# Substitutions in an antibody Fv against ribosomal protein uS19

The target is small ribosomal subunit protein uS19 from Brachyspira hyodysenteriae (residues unprefixed): MSRSIKKGPFVDKNLFKKIQAGDNKHQIKTYSRASTIIPEMIGFTINVHNGKTFVAVYIQENMIGHKLGEFAPTRKFISHAGAAKVGKK

The starting Fv (heavy chain H:, light chain L:, each numbered sequentially) is: VH: QVQLVQSGAEVKKPGSSVKVSCKASGGTFKYASFSWVRQAPGQGLEYLGYIGDLYGLARYNQKFKGRVTITADKSTSTAYMELSSLRSEDTAVYYCARSIHDVATGKSSNYWGQGTMVTVSS VL: DVVMTQSPLSLPVTLGQPASISCRSSQSLDGGFGENGLYWFQQRPGQSPRRLIYKGSTLDSGVPDRFSGSGSGTDFTLKISRVEAEDVGVYYCMQSYKWPRTFGQGTKLEIK

Computed backbone of the complex, before any changes:
Amino acid sequence: MSRSIKKGPFVDKNLFKKIQAGDNKHQIKTYSRASTIIPEMIGFTINVHNGKTFVAVYIQENMIGHKLGEFAPTRKFISHAGAAKVGKK
Amino acid sequence: QVQLVQSGAEVKKPGSSVKVSCKASGGTFKYASFSWVRQAPGQGLEYLGYIGDLYGLARYNQKFKGRVTITADKSTSTAYMELSSLRSEDTAVYYCARSIHDVATGKSSNYWGQGTMVTVSS
Amino acid sequence: DVVMTQSPLSLPVTLGQPASISCRSSQSLDGGFGENGLYWFQQRPGQSPRRLIYKGSTLDSGVPDRFSGSGSGTDFTLKISRVEAEDVGVYYCMQSYKWPRTFGQGTKLEIK
């Protein structure tokens, strides 16, 4: 179980349990965009909710110390129906 | 600088186990890990697994089917790799490596031990 | 497992000349954020491996700038702009995109 206090970075309790249980064939899903990526997560695929859908995040060494939500943007594609036109560049 | 010192060479019989130690200078870190890699004579590198400093969770290469166990002792900054049910194919130099991530700069450091020769023969 | 294929496997080079080592992965190593899960290691004769490059193109501390890494997707290259005698050894690429981490078979660099 994660220590959320001054000893370590925040990791959602349910997410930590899934990481602790080890790898399996099922993909890990989480709503915890605020969880910090730690070395124990390298090699997992974590599906992070972006407000609409789950985005697969393949945990790599360069992500350590960042929050999961940084890799699952909440911004919708502008090219969707009724959205602002993409060609505004 | 971090230095990694591994335990000495071992000669083992098939079916036995070996436990290699790797002592690191510099203590424990939030964003650090020990990795274990082996190299059979004249061959390339093969990744065994790793263990993180903060929570002590380990990951293993499934090729070894639970024959490998990786642990660490935070108080002595020492990682251990144990390989059981040894076969002649396990004859190799076993390396530990340590990665330390500096989140503030985005850089990481990577250090290797001197290697431990494990010979499996009858 | 992601298969890493290096070429050439043997690379004789004249001192002072450039060298280039290729590494191809069986699947893309792009994380989608400008960096990738590719690493390069050097193993000099009789020594432990040493990391040269991480995150695809970032030089490790103390690695001479004559080394450079490039590539994306499935195709990656390590270059040495001017080979020196101390560069003799075996070079390995490694991916850390999917568990387990896997190495290429190695490229032996020799001075001819």

All structures and binding outcomes here are computed predictions, with no experimental measurements behind them.

## Trial 1: H:D53Y and L:Y97K

Predicted binding after H:D53Y and L:Y97K is about the same as for the starting Fv, which remains the working design. Either residue at H:53, in CDR-H2, only grazes E40. In CDR-L3, lysine keeps the tyrosine's packing against Y58 but not Q60, suggesting that L:97 does not need a ring.

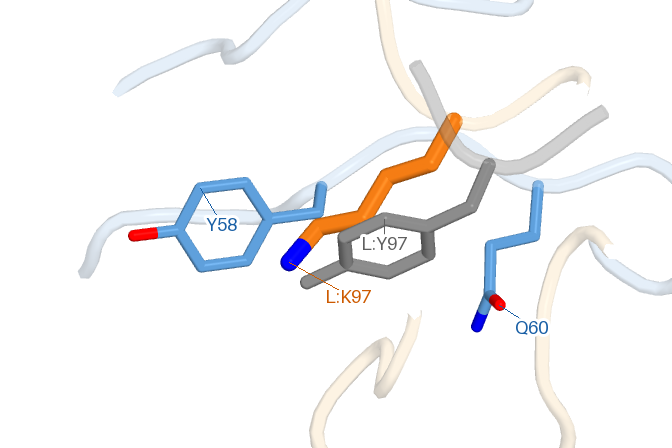
L:Y97K beside Y58 and Q60, with the old side chain gray, the new one orange and target residues blue. Here and below, any dashes link polar atoms that lie close in one sampled model; the text counts only contacts that most of the models share.

## Trial 2: H:G52N and L:F33I

After H:G52N and L:F33I, the binder is predicted to hold the target far more loosely than the working design does. H:G52 in CDR-H2 lies near E40, while L:F33 in CDR-L1 rests against F71. The variant has no reliable pose, so crowding at the glycine and loss of aromatic packing are only possible explanations.

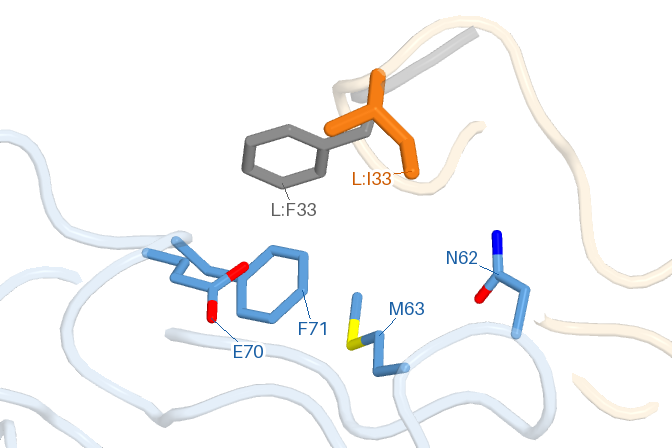
L:F33I near N62, M63, E70 and F71, overlaid on the earlier pose.

## Trial 3: H:S108G and L:S96D

Modelled binding by the H:S108G, L:S96D variant surpasses that of the working design, and both substitutions carry forward. H:108 in CDR-H3 gives up a marginal contact with E61. At L:96 in CDR-L3, serine only skims the target, whereas aspartate hydrogen-bonds to the E61 backbone. H:G56 and L:W99 also gain backbone hydrogen bonds, to E40 and Y58 respectively. These bonds may outweigh repulsion between the aspartate and E61, although neither substitution is tested alone.

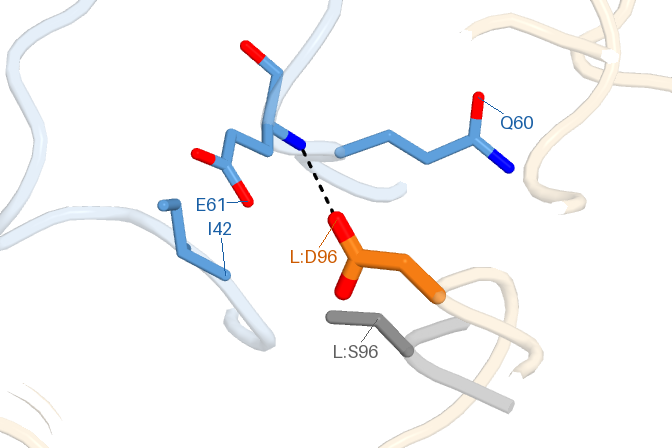
L:S96D beside I42, Q60 and E61.

## Trial 4: H:K30I and L:W99Q

Binding after H:K30I and L:W99Q is predicted to be weaker. Isoleucine in CDR-H1 still touches P9 but loses the lysine's hydrogen bond to the K7 backbone. In CDR-L3, glutamine trades the tryptophan's G43 packing and backbone bond to Y58 for a bond to the I42 backbone. H:R59 also lets go of G43, so the large ring may help organize this patch.

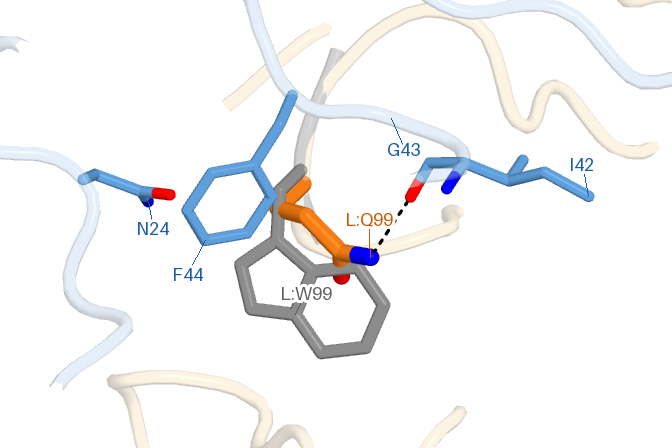
L:W99Q near I42, G43 and F44, with the two binders superimposed.

## Trial 5: H:Y55E

After H:Y55E, the binder is expected to hold on about as tightly as the working design, which stays unchanged. Glutamate at this CDR-H2 position keeps the packing against F16 and E40 and the backbone bond to E40. Neighboring H:L54 takes over the I38 contact and adds its own backbone bond to E40, which may compensate for the missing ring.

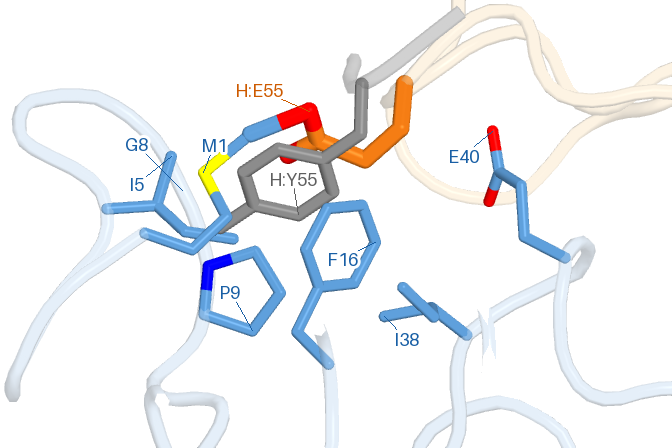
H:Y55E among P9, F16, I38 and E40.

## Trial 6: H:G52Y and L:K98Y

Computed binding by the H:G52Y, L:K98Y variant falls far behind that of the working design, and no trustworthy pose emerges. L:K98 in CDR-L3 bonds to Y58 through its backbone, which tyrosine could in principle also do. Suspicion therefore falls more on H:52, where a bulky ring replaces a single hydrogen near E40.

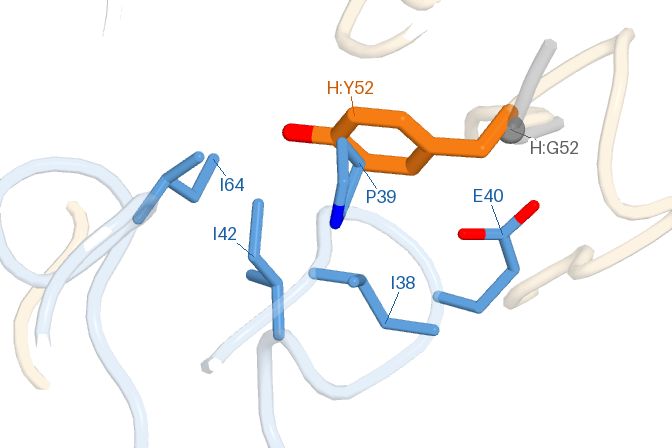
H:G52Y near P39, E40 and I42, overlaid on the earlier pose.

## Trial 7: H:Y31R and L:G37K

Predicted binding after H:Y31R and L:G37K is much weaker. H:Y31 in CDR-H1 covers the largely nonpolar patch of P9, T36, I64 and G65, while L:G37 in CDR-L1 just brushes Q60. Long, charged side chains could be costly to bury at either site, but the variant's placement is too uncertain to tell.

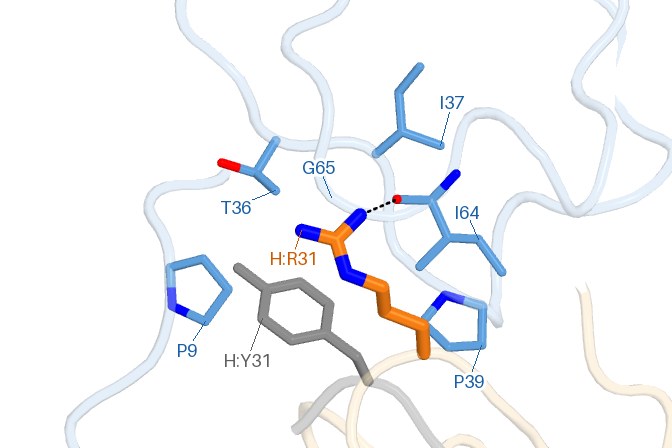
H:Y31R among P9, T36, I64 and G65.

## Trial 8: H:G52Y and L:Y97W

After H:G52Y and L:Y97W, the modelled grip is far looser than the working design's, with no dependable pose. Tryptophan need not break the backbone bond from L:97 to Y58. All three variants that replace H:G52 fare badly with different partner substitutions, suggesting that this spot beside E40 needs glycine's small size or backbone freedom.

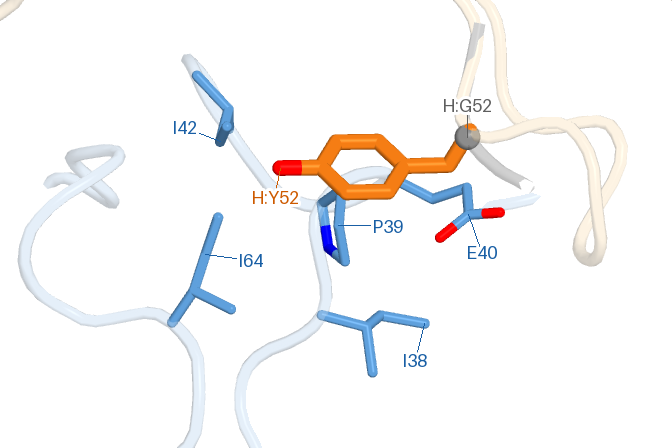
H:G52Y near I38, E40 and I64, overlaid on the earlier pose.

## Trial 9: L:D96Y

Predicted binding by the L:D96Y variant trails that of the working design. Tyrosine removes the like charge near E61 and leans on I42, but forfeits the bond to the E61 backbone. The pose shifts, and H:Y50 loses its I42 packing and its bond to the P39 backbone. A short hydrogen-bond acceptor seems to suit L:96 better than a ring.

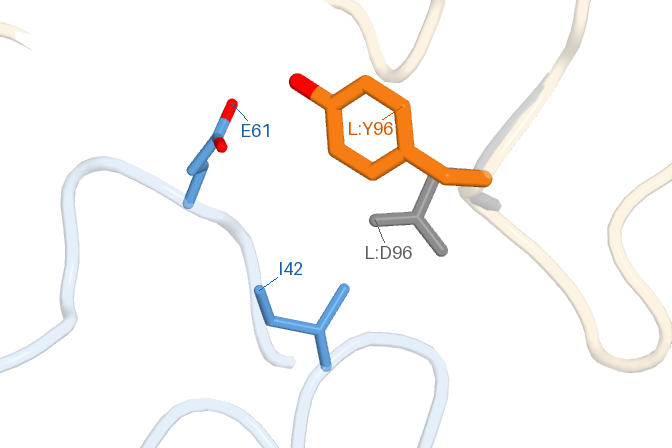
L:D96Y beside I42 and E61, with the two binders superimposed.

## Trial 10: L:E35D

Binding after L:E35D is predicted to be stronger, and the substitution joins the working design. Glutamate at this CDR-L1 position hardly engages N62, whereas aspartate hydrogen-bonds to it. The charge is unchanged, so removing one methylene probably places the carboxylate better.

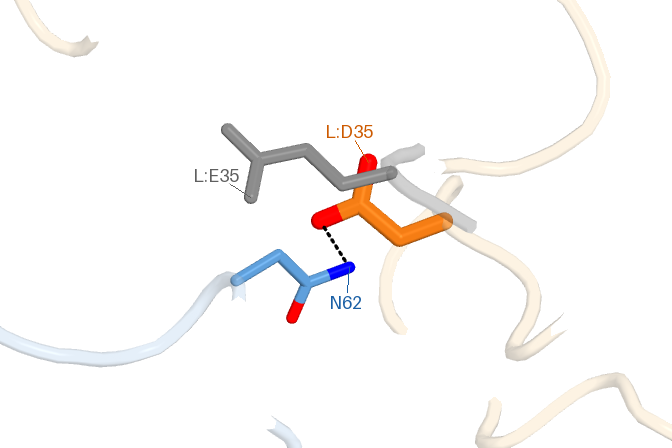
L:E35D beside N62.

## Trial 11: H:Y55H and L:Y97L

After H:Y55H and L:Y97L, the binder is expected to hold on more loosely than the working design does. Histidine keeps F16 and E40 but loses I38, while leucine adds packing against Y58 and Q60. Backbone hydrogen bonds disappear from H:G56 to E40, L:D96 to Q60 and L:W99 to Y58, and may be worth more than the added packing.

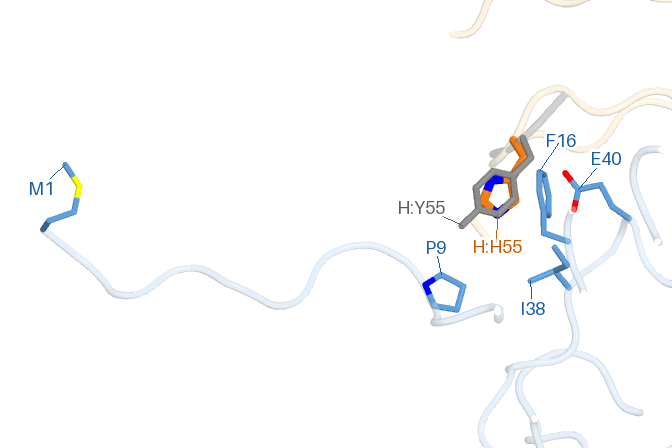
H:Y55H among F16, I38 and E40.

## Trial 12: H:L57R and L:Y39N

Modelled binding by the H:L57R, L:Y39N variant lags far behind that of the working design. H:L57 in CDR-H2 nestles against F16, Q20 and E40, all in helices, whereas L:Y39 in CDR-L1 only grazes E61 and N62. Disturbing the leucine's fit is a plausible cause, but there is no credible pose to check.

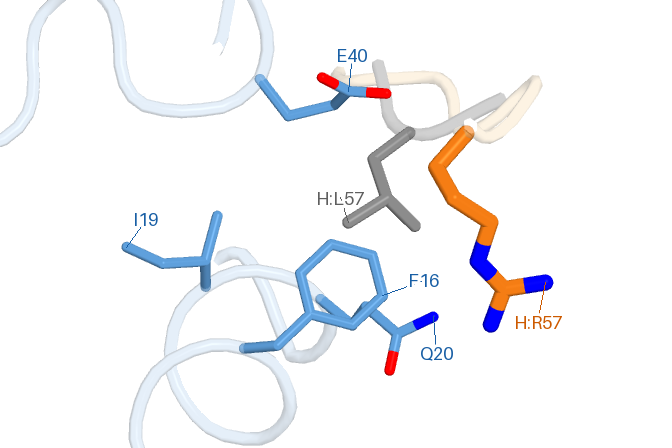
H:L57R among F16, I19, Q20 and E40.

## Trial 13: L:Y39R

Computed binding after L:Y39R is weaker. Arginine turns a glancing contact into a salt bridge with E61, but L:D96 loses its bond to the E61 backbone, as does H:K30 to the K7 backbone. The new ion pair may not repay those losses and the cost of stripping water from its charges.

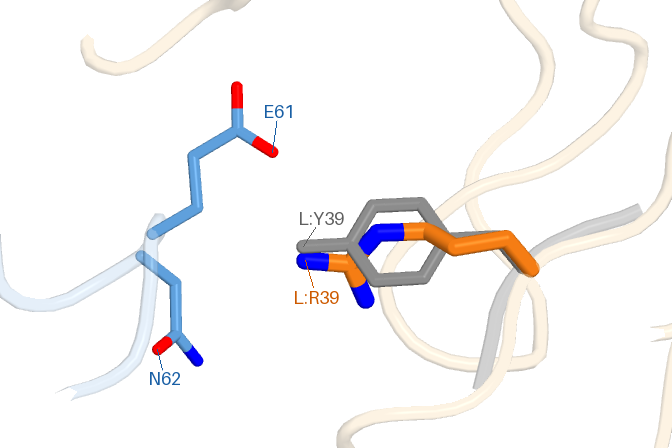
L:Y39R beside E61 and N62.

## Trial 14: H:Y31I

After H:Y31I, the predicted hold on the target is looser than the working design's. Isoleucine keeps P9 and I64 but exchanges T36 for P39. The pose shifts, and H:K30 loses its bond to K7. Hydrophobicity alone appears insufficient here, and the broad tyrosine ring may seat the loop better.

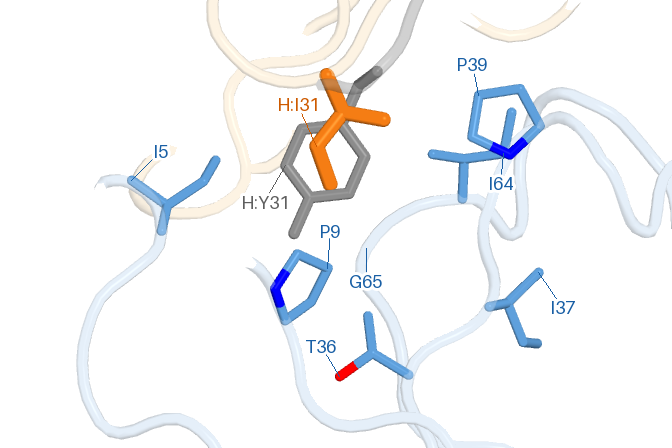
H:Y31I among P9, T36, P39 and I64.

## Trial 15: H:A32I

Predicted binding by the H:A32I variant trails that of the working design. Either residue at this CDR-H1 position scarcely reaches P39, so direct contact does not explain the result. The added bulk may act through its neighbors, since the H:K30 bond to K7, the L:D96 bond to E61 and H:R59 packing against G43 are all lost.

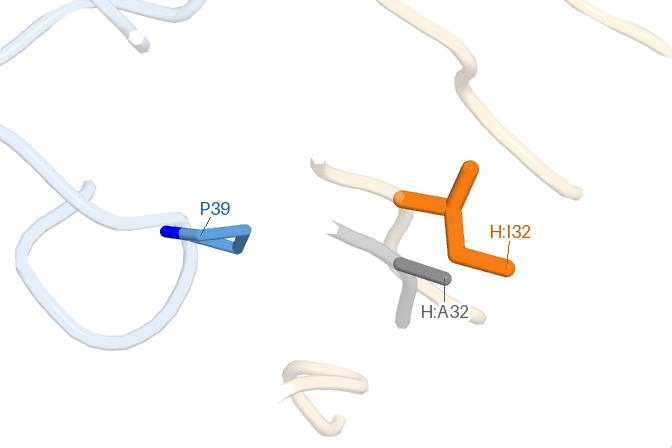
H:A32I beside P39.

## Trial 16: H:K30P and H:G108S

Modelled binding after H:K30P and H:G108S is stronger, and both enter the working design. Proline gives up the bond to the K7 backbone and settles against P9, while H:Y50 gains packing against P39. The restored serine, like the glycine, makes no consistent target contact. Both substitutions could stiffen their loops, so neither can take sole credit.

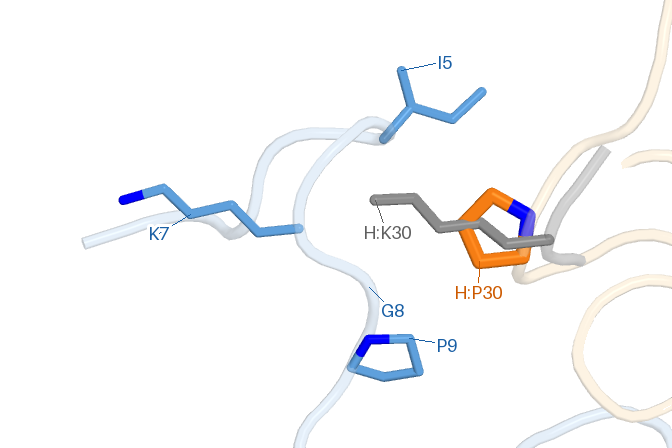
H:K30P near K7, G8 and P9.

## Trial 17: H:L57R and L:D96N

After H:L57R and L:D96N, the binder is predicted to hold on far more loosely than the working design does. Arginine retains F16 and Q20 but loses E40. Asparagine, though close to aspartate in size, loses the hydrogen bonds to Q60 and E61 and merely brushes I42. Either change could contribute, and both variants containing H:L57R fare very poorly.

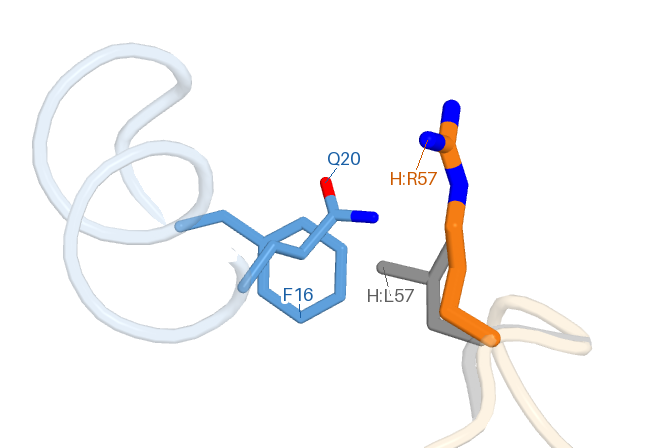
H:L57R beside F16 and Q20, with the two binders superimposed.

## Trial 18: L:N36Q

Computed binding by the L:N36Q variant falls short of the working design's. Both residues bond to N62 through the CDR-L1 backbone, so the contacts leave the difference unexplained.

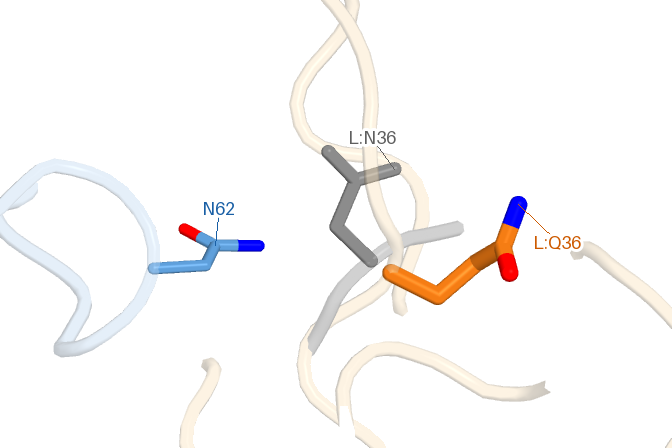
L:N36Q beside N62.

## The resulting design and what uS19 favors

The best design is the trial 16 variant, which differs from the start by H:K30P, L:E35D and L:S96D. Its predicted binding is far stronger than the starting Fv's, with moderate confidence in the modelled interface.

Its sequence is: VH: QVQLVQSGAEVKKPGSSVKVSCKASGGTFPYASFSWVRQAPGQGLEYLGYIGDLYGLARYNQKFKGRVTITADKSTSTAYMELSSLRSEDTAVYYCARSIHDVATGKSSNYWGQGTMVTVSS VL: DVVMTQSPLSLPVTLGQPASISCRSSQSLDGGFGDNGLYWFQQRPGQSPRRLIYKGSTLDSGVPDRFSGSGSGTDFTLKISRVEAEDVGVYYCMQDYKWPRTFGQGTKLEIK

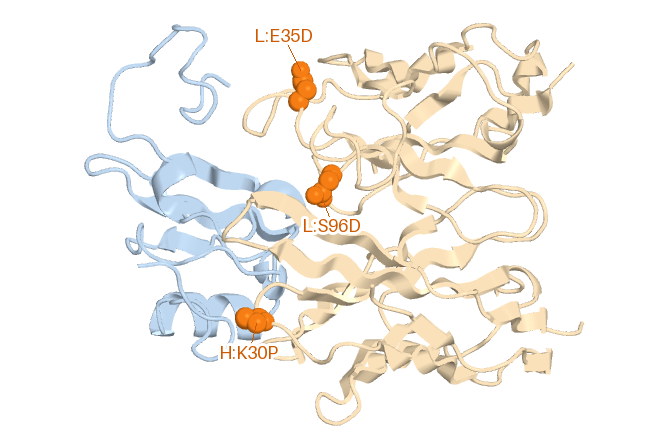
The final complex, with the target pale blue, the binder pale orange and side chains that differ from the start as orange spheres.

On the heavy chain, the predictions favor shaped, mostly nonpolar packing: tyrosine at H:31 over P9 and I64, leucine at H:57 against F16, and possibly proline at H:30. H:Y50 and H:R59 bond to the target backbone between P39 and G43, while the CDR-H2 backbone engages E40. Around Q60, E61 and N62, the predictions favor well-placed polar groups, notably aspartates at L:35 and L:96, although the L:D35 bond is not evident in the final model. H:S99, H:H101 and L:R101 engage E61, and the rings of L:W99 and L:F33 meet Y58 and F71 respectively.

Glutamate at H:55 and lysine at L:97 appear tolerated. The predictions argue against replacing H:G52, enlarging H:A32 or L:N36, placing arginine at H:57 or L:39, and gaining a side-chain contact at the expense of several backbone hydrogen bonds.